# Antibody variants against galactose-binding lectin l-1

The target is galactose-binding lectin l-1 from Anguilliformes: MDFVEVKNLIMKSGMELKVNGVFNANPERFSINVGHSTEEIAVHVDVRFSYLSDKRQLIINHKTGDAWQEEQRDARFPFTAGQAFQVSVVFNFDTFDIYLPDGQVAHFTNHLGAQEYKYIFFVGDATVKNISVNVADKPTKR

The starting antibody Fv, numbered sequentially along each chain: VH: QVQLVQSGAEVKKPGASVKVSCKAFGYTSTSYHMHWVRQAPGQGLEWVGWISDDGDKTNYAQKFQGRVTMTRDTSISTAYMELSRLRSDDTAVYYCARDNYIFFYLDIWGQGTMVTVSS VL: DIQMTQSPSSVSASVGDRVTIACRASESVNRFLNWYQQRPGKAPQLLIYAGTYLKSGVPSRFSGSGSGTDFTLTINSLQPEDFATYYCQQVYRNSLTFGGGTKLEIK

Computed backbone of the complex, before any changes:
């Protein structure tokens, strides 16, 4: 289990966070987090192979006021233990669009409502190989 | 206000069982483990185990395997720990505590339940 | 299994002193180490998580440092309310282990 943090890398509207990594051979979970801190999270993308009571479940949530909020559950699980993956998070001011490895997209509201986020962190059973934040080359909003 | 409220003190004889309850207030329990931690008089903290948010998954410390059973009734936001075949060295305060599932820190603790095992 | 060694087991100090408590893991725990304060007759309270992060509402005189196997809790300018027992706690394969505790007493 690993904890990787990136400070002072700014996610503004129209930007894409691209994450490339490799899942461990027997992973339980891995999360991608964008927010203000470990306690104020605008988007939490949790890939649960087997974690809490979940098996092969994608969870998207946000955290504020020392509390996790209402979970968004997605039954699509295009993730494979021990394999390389790419996930992109596109920030569109009012939404986050999460591009899954198979090209499918999950949508999540920017509940915290900030125009920028300066804190990115990863926790769980994967090795993060590289991270980039650039102006998005994917559709930002329809 | 977020809090955990436990059942009252228990006095038991060796060989009996005890079941301690922990009721959650002021938050949704769907994204948290409930842990049980005990403390014998004058001693340190000892982790007993956790139960998942829906009660489907448990993880017990090796020392308690076969004697502890953790359950949940999600309809009343209550977790339970039952310890069987009690002996005098099970005398302790038993705490429930909620974890932060990312870092496994215990951020909300119950007030504790004293369990006394004596003949 | 990971063993946690906490030292010293007790320390006597005066108000205003700087106190340092150490916690050592038998294997690397990365930054997955947490610190708790327990006042007499009370449940433990979280002070520091992930080795170095101060929990909301905890006074800034508390700080944590370290990663891997060696961790330190520091209290700068000790206050009367700081006389308590302090515990480190780690997680390994979703199981928790506490250190043996450090009792901080007023001199």
């Amino acid at each position: 289990m690993d904890f990787v943090e990136v400070k002072n890398l700014i996610m503004k509207s129209g930007m894409e966070l691209k994450v490339n990594g490799v899942f461990n051979a027997n992973p339980e979970r891995f999360s991608i987090n964008v927010g203000h801190s470990t306690e104020e999270i605008a988007v939490h993308v949790d890939v649960r192979f087997s974690y809490l009571s979940d098996k092969r479940q994608l969870i998207i949530n946000h955290k504020t006021g020392d509390a996790w909020q209402e979970e968004q559950r997605d039954a699509r699980f295009p993730f494979t233990a021990g394999q390389a993956f790419q996930v992109s998070v596109v920030f569109n001011f009012d939404t986050f669009d999460i591009y899954l490895p198979d090209g499918q997209v999950a949508h999540f509201t920017n509940h915290l409502g900030a125009q920028e986020y300066k804190y990115i962190f990863f926790v769980g059973d994967a090795t993060v190989k590289n991270i980039s934040v650039n102006v998005a080359d994917k559709p930002t909003k329809r | 206000q977020v809090q955990l409220v436990q059942s009252g003190a228990e006095v038991k004889k060796p060989g009996a069982s005890v079941k301690v309850s922990c009721k959650a207030f002021g938050y949704t329990s769907t994204s948290y483990h409930m842990h049980w931690v005990r403390q014998a008089p004058g001693q340190g903290l000892e982790w007993v185990g956790w139960i998942s948010d829906d009660g489907d998954k448990t993880n017990y410390a090796q020392k308690f395997q076969g004697r502890v059973t953790m359950t949940r009734d999600t309809s009343i936001s209550t977790a339970y720990m039952e310890l069987s075949r009690l002996r005098s060295d099970d005398t302790a305060v038993y705490y429930c505590a909620r974890d932060n599932y990312i870092f496994f820190y215990l951020d909300i603790w119950g007030q504790g339940t004293m369990v006394t095992v004596s003949s | 299994d990971i063993q946690m060694t906490q030292s010293p087991s007790s320390v006597s100090a005066s108000v205003g002193d700087r106190v340092t408590i150490a916690c050592r893991a038998s294997e690397s725990v990365n930054r997955f180490l947490n610190w708790y304060q327990q006042r007499p007759g009370k449940a433990p309270q979280l002070l520091i998580y992930a080795g170095t992060y101060l929990k909301s509402g905890v006074p800034s005189r508390f700080s944590g440092s370290g990663s891997g196997t060696d961790f330190t809790l520091t209290i700068n300018s000790l206050q009367p309310e700081d006389f308590a027992t302090y515990y480190c706690q780690q997680v390994y394969r979703n199981s928790l282990t506490f250190g043996g505790g450090t009792k901080l007493e007023i001199k």

Every gain, loss or tie described here, like every structure, is computed rather than measured.

## Variant 1

What does heavy p.Ser52Gly do to the starting design?

Predicted affinity is essentially unchanged, so the start remains the incumbent. Heavy Ser52, in CDR-H2, only grazes target Leu52 and Ser53, and glycine makes no lasting contact. The serine side chain appears to contribute little.

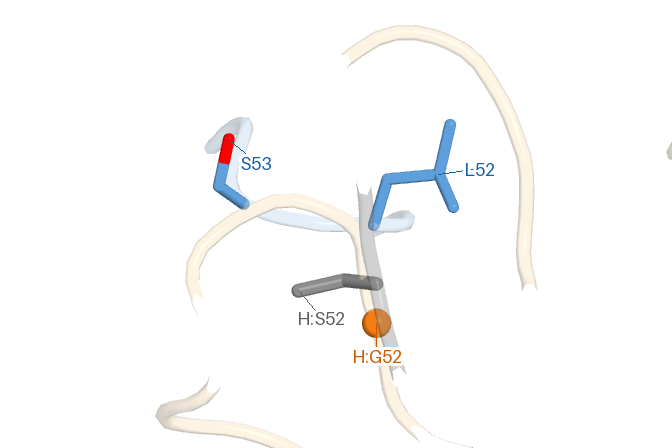
Heavy p.Ser52Gly beside target Leu52 and Ser53, with the old side chain gray, the new one orange and target residues blue. Dashes in these pictures mark polar contacts in a single prediction; the text follows the consensus of the predictions, so the two can differ.

## Variant 2

How does the CDR-H3 combination heavy p.Ile102Leu + p.Phe104Leu + p.Tyr105Thr fare?

It scores above the incumbent, and all three mutations are carried forward. Heavy Leu102 keeps the backbone hydrogen bond to target Arg29 and the packing against target Trp68 and Val123, while trading target His44 for Phe121. Heavy Leu104 gives up packing against target Tyr51, and heavy Thr105 loses a hydrogen bond to target Glu39. Leucine may suit the hydrophobic patch around heavy position 102, but no mutation can be credited separately.

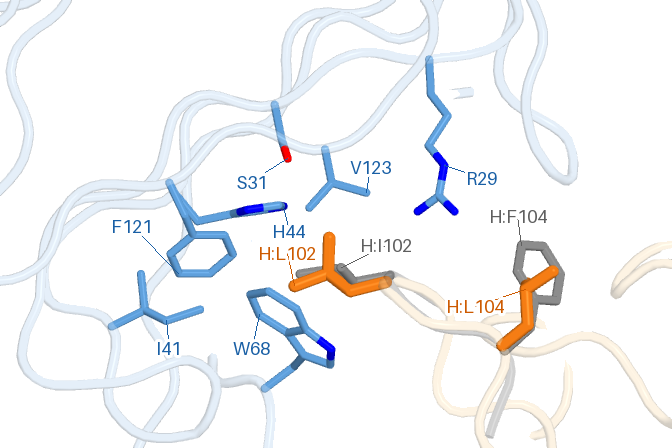
Heavy p.Ile102Leu + p.Phe104Leu with target Arg29, His44, Trp68, Phe121 and Val123.

## Variant 3

Where does heavy p.Tyr101His, also in CDR-H3, rank?

It scores about level with the incumbent and is not kept. The tyrosine hydrogen-bonds to target His44 and rests against target His44, Tyr51 and Trp68. Histidine loses the first of these partners but packs against and hydrogen-bonds to the other two, which may compensate in this background.

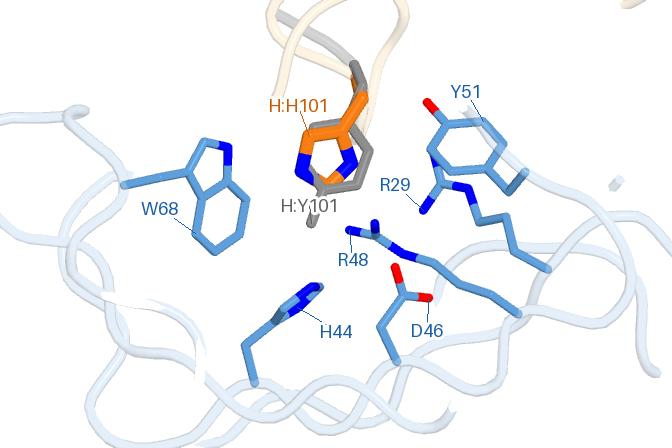
Heavy p.Tyr101His with target His44, Tyr51 and Trp68.

## Variant 4

What follows from the framework mutation light p.Tyr49Asn?

Predicted affinity is far lower, and the incumbent stays. Light Tyr49 lies against target Thr38 and hydrogen-bonds to it, whereas the shorter asparagine scarcely reaches target Thr38 or Glu39. The salt bridge from light Lys55 to target Asp66 also disappears, as does the bond from light Ser56 to target Glu39. The tyrosine probably supports this whole group of contacts.

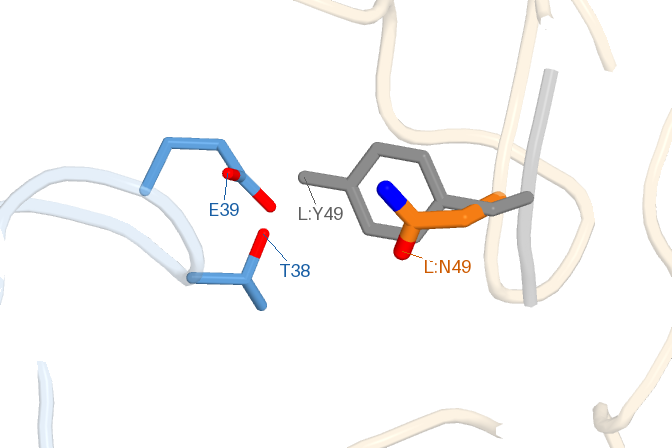
Light p.Tyr49Asn with target Thr38 and Glu39.

## Variant 5

How does heavy p.Tyr32Ala + light p.Arg31Phe + light p.Ser56Asp compare with the incumbent?

It scores far below and is dropped. In CDR-L1, light Phe31 still contacts target Phe3 but cannot form arginine's salt bridge with target Glu5. In CDR-L2, light Asp56 replaces a backbone hydrogen bond to target Glu39 with a close approach of like charges. Heavy Ala32 removes a CDR-H1 ring that had only marginal contact. Poorer charge matching is a plausible cause, though the three effects cannot be separated.

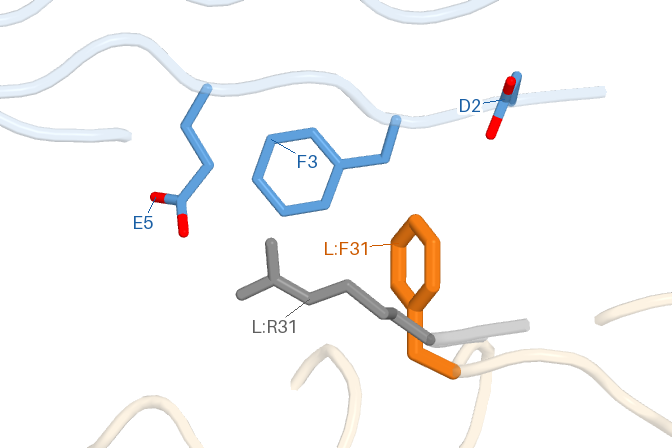
Light p.Arg31Phe with target Asp2, Phe3 and Glu5.

## Variant 6

What is the effect of heavy p.Ser31Asp + p.His33Arg + p.Phe103Leu?

The result is a much lower predicted affinity, so none is retained. In CDR-H1, heavy Asp31 puts a negative charge near target Glu71, while heavy Arg33 contacts target Leu52 as histidine did. In CDR-H3, heavy Leu103 keeps target Phe3, Thr38 and Val123 but loses target Phe121. Repulsion and reduced aromatic packing could both contribute.

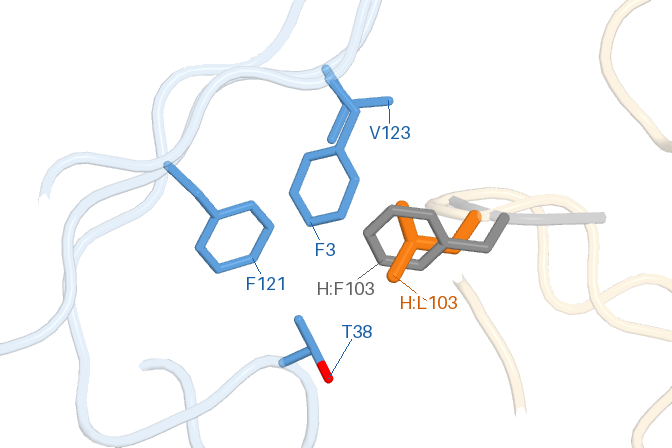
Heavy p.Phe103Leu with target Phe3, Thr38, Phe121 and Val123.

## Variant 7

What happens with light p.Tyr53Gln in CDR-L2?

Predicted affinity is higher, making this the new incumbent. The tyrosine packs against target Phe3 and Glu5 and hydrogen-bonds to target Glu5 and Tyr119, while glutamine only brushes that surface. Elsewhere, heavy Tyr101 gains a backbone hydrogen bond to target Tyr51, but that bond also appears in poorly scoring variants. The contacts do not explain the improvement.

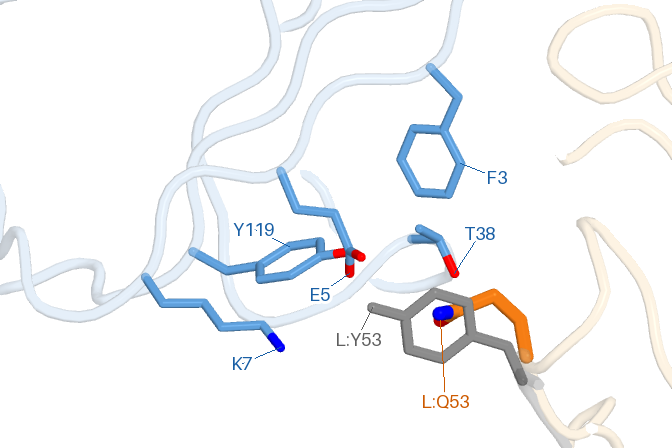
Light p.Tyr53Gln with target Phe3, Glu5, Thr38 and Tyr119.

## Variant 8

How does heavy p.Phe103Asn + light p.Asn30Thr + light p.Ser56Gly perform?

This variant scores far below the incumbent and is discarded. It cannot be placed reliably on the target, so its contacts are unknown. In the incumbent, heavy Phe103 sits against target Phe3, Thr38, Phe121 and Val123, light Asn30 hydrogen-bonds to target Asp2, and the light Ser56 backbone bonds to target Glu39. A small polar residue on that largely hydrophobic patch is a likely liability, although either light-chain mutation may share the blame.

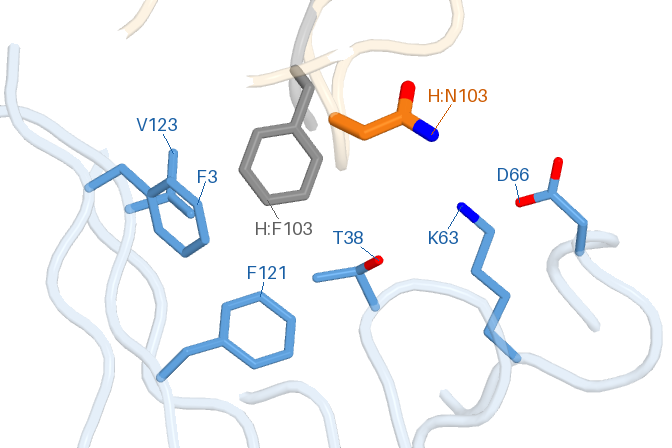
Heavy p.Phe103Asn laid onto the earlier design's pose, with target Phe3, Thr38, Phe121 and Val123.

## Variant 9

What comes of heavy p.Thr105Tyr, which restores the starting residue?

It scores above the incumbent and takes its place. Threonine has no stable contact here, whereas the longer tyrosine hydrogen-bonds to target Lys63, a plausible source of the gain. Heavy Tyr27 and Ser29 also pick up contacts around target Gln69 and Glu70, while some hydrogen bonds elsewhere are lost. Variant 2 may therefore have improved despite its threonine.

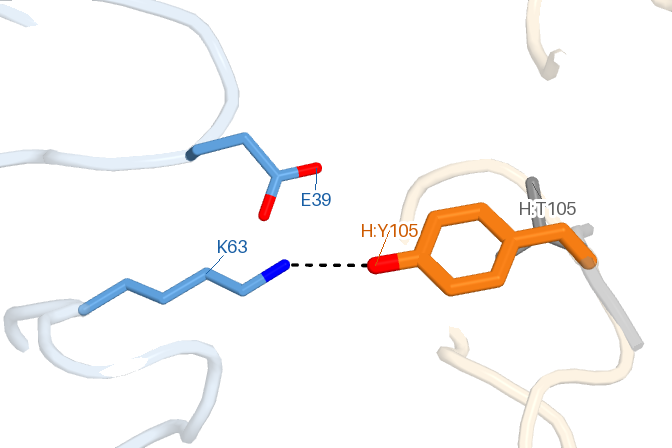
Heavy p.Thr105Tyr with target Glu39 and Lys63.

## Variant 10

What does adding a hydroxyl through heavy p.Phe103Tyr do?

It leaves predicted affinity far lower, and phenylalanine stays. Tyrosine retains packing with target Thr38 and Phe121 but loses target Phe3 and Val123. Burying a hydroxyl is costly, so the ring may shift away from its hydrophobic partners. This single mutation shows that the position is sensitive, consistent with variants 6 and 8.

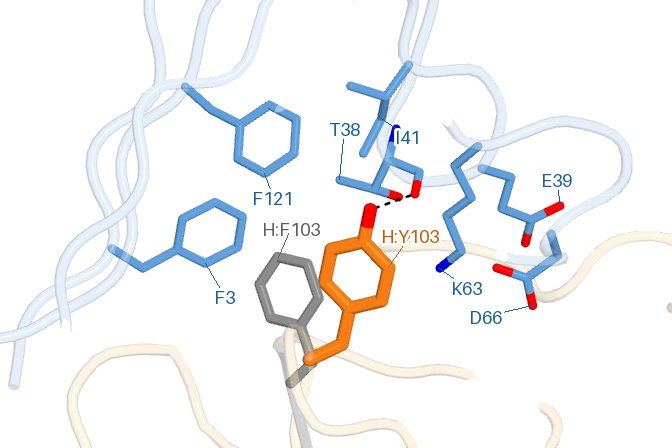
Heavy p.Phe103Tyr with target Phe3, Thr38 and Phe121.

## Variant 11

How does light p.Arg31Lys compare?

The two designs score about the same, so the incumbent holds. Lysine reproduces both the packing against target Phe3 and the salt bridge with target Glu5. Either long, positively charged side chain seems to serve.

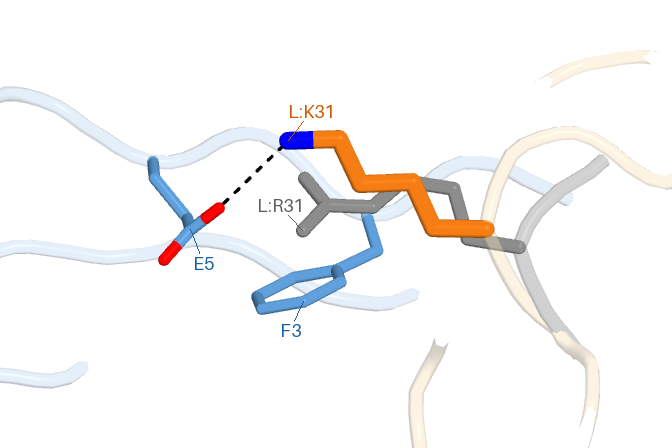
Light p.Arg31Lys with target Phe3 and Glu5.

## Variant 12

What does heavy p.Tyr101His do in the current incumbent?

This time predicted affinity is lower, and tyrosine is kept. Histidine again loses the hydrogen bond and packing with target His44 while gaining a bond to target Trp68. The incumbent has acquired light Gln53 and heavy Tyr105 since variant 3, so the cost apparently depends on background. The contacts do not clearly show why.

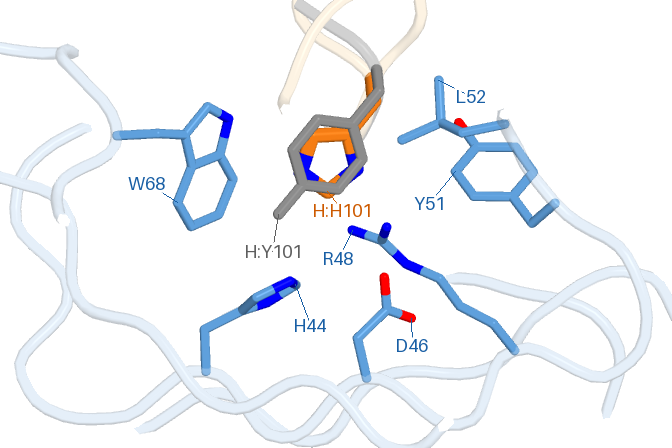
Heavy p.Tyr101His with target His44, Tyr51, Leu52 and Trp68.

## Variant 13

Where does light p.Tyr92Arg, in CDR-L3, land?

It roughly ties with the incumbent and is not adopted. Tyrosine leans on target Met1, whereas arginine hydrogen-bonds to that residue's backbone and forms a salt bridge with target Asp2. The new polar contacts may merely offset the lost packing and the cost of stripping water from charged groups.

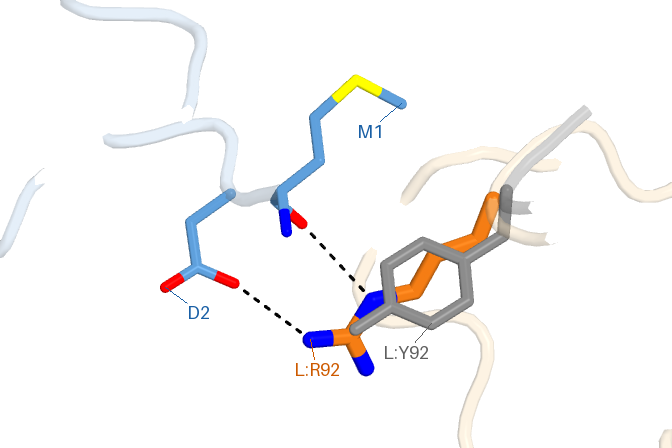
Light p.Tyr92Arg with target Met1 and Asp2.

## Variant 14

What is the outcome of heavy p.Tyr101Val?

The variant scores below the incumbent and is set aside. Valine keeps the packing and backbone hydrogen bond with target Tyr51, but loses tyrosine's contacts with target Arg29, His44, Leu52 and Trp68. A short, branched side chain seems unable to span this aromatic surface.

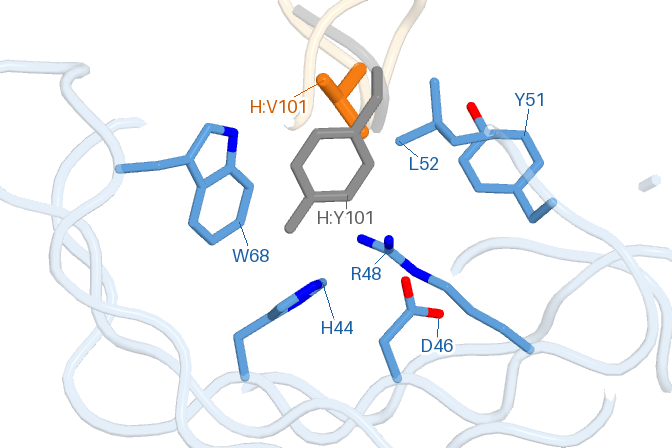
Heavy p.Tyr101Val with target His44, Tyr51, Leu52 and Trp68.

## Variant 15

How does the design respond to heavy p.Leu102Phe?

Its predicted affinity is much lower, so leucine remains. Phenylalanine keeps leucine's packing partners and adds target Asn33 and Ile41, but the backbone hydrogen bond to target Arg29 is lost. The larger ring may crowd the site and displace the loop, so touching more residues need not mean fitting better.

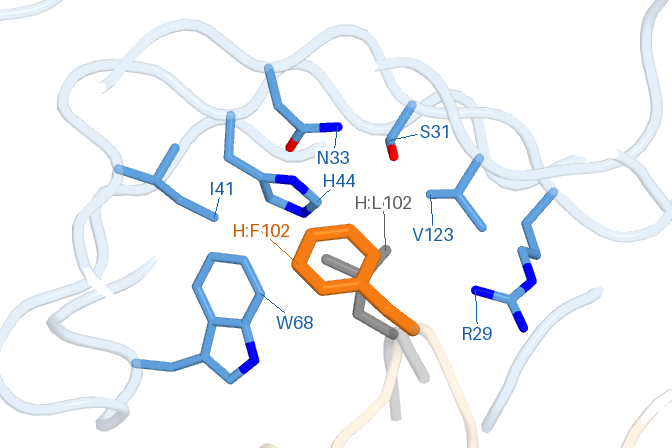
Heavy p.Leu102Phe with target Arg29, Asn33, Ile41, His44 and Trp68.

## Variant 16

What results from heavy p.His33Asp?

It scores below the incumbent, which stands. The histidine ring rests against target Tyr51 and Leu52, while aspartate makes only glancing contact with the leucine. A small charged group is probably a poor partner for these largely nonpolar side chains.

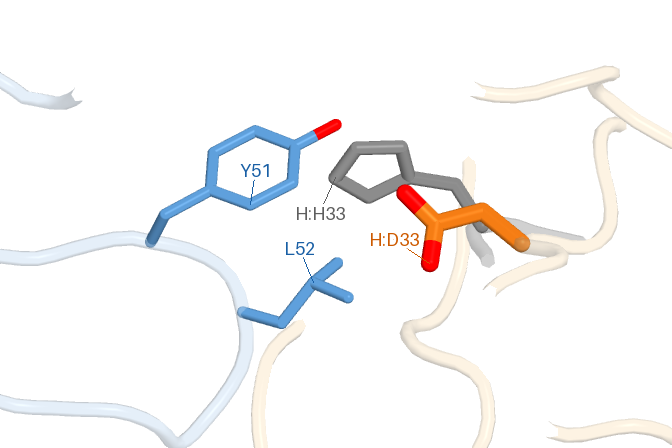
Heavy p.His33Asp with target Tyr51 and Leu52.

## Variant 17

How does heavy p.Asn100Asp, in CDR-H3, turn out?

Predicted affinity is higher, and the mutation is kept. Asparagine only skims target Lys63 and Trp68, and aspartate only the latter. Elsewhere, heavy Tyr32 gains packing with target Trp68, and heavy Asp53 with target Leu52 and Ser53, while the heavy Tyr27 and Ser29 contacts vanish. A loop adjustment or longer-range attraction to target Lys63 is possible, but the residue's own contacts do not account for the gain.

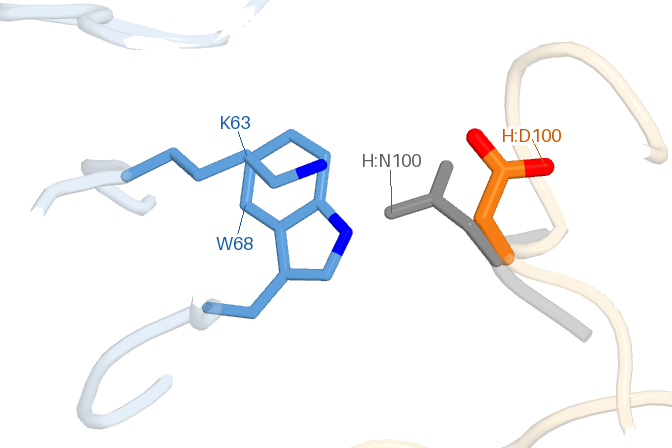
Heavy p.Asn100Asp with target Lys63 and Trp68.

## The final design

Variant 17 is the best overall and scores far above the start. It carries heavy p.Asn100Asp + p.Ile102Leu + p.Phe104Leu and light p.Tyr53Gln, with heavy position 105 back at tyrosine.

Its sequence: VH: QVQLVQSGAEVKKPGASVKVSCKAFGYTSTSYHMHWVRQAPGQGLEWVGWISDDGDKTNYAQKFQGRVTMTRDTSISTAYMELSRLRSDDTAVYYCARDDYLFLYLDIWGQGTMVTVSS VL: DIQMTQSPSSVSASVGDRVTIACRASESVNRFLNWYQQRPGKAPQLLIYAGTQLKSGVPSRFSGSGSGTDFTLTINSLQPEDFATYYCQQVYRNSLTFGGGTKLEIK

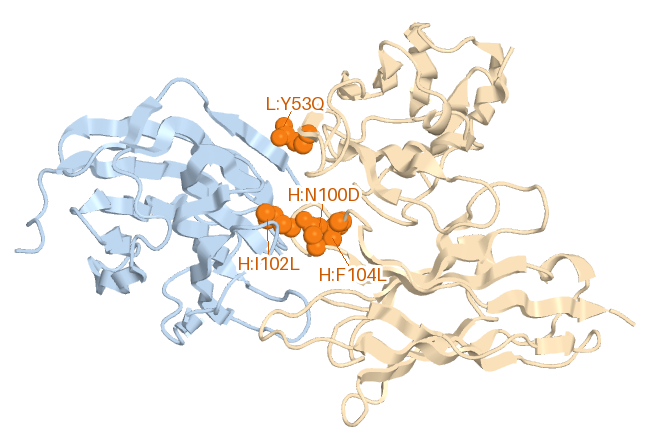
The final complex, with the target pale blue, the binder pale orange and side chains that differ from the start as orange spheres.

## What this target wants from a binder

The predictions favor a closely fitted hydrophobic CDR-H3. Heavy position 103 does best as phenylalanine, against target Phe3, Thr38, Phe121 and Val123. Heavy position 102 suits a medium aliphatic residue such as leucine, with its backbone bonded to target Arg29. Tyrosine is preferred at heavy 105 and is the safest choice at heavy 101, where histidine matches it in only one background. Nearby, histidine is favored over aspartate at heavy 33.

On the light chain, the predictions favor Tyr49 against target Thr38, and accept arginine or lysine at position 31, opposite target Glu5. Light Gln53 and heavy Asp100 each raise predicted affinity despite sparse direct contact, while heavy 52 and light 92 tolerate the substitutions tried.

The changes to avoid are a hydroxyl on heavy Phe103, an aromatic ring at heavy 102, and small replacements for heavy Tyr101 or light Tyr49. Acidic residues beside target Glu39 or Glu71 also look unfavorable, although that evidence comes only from combined mutations.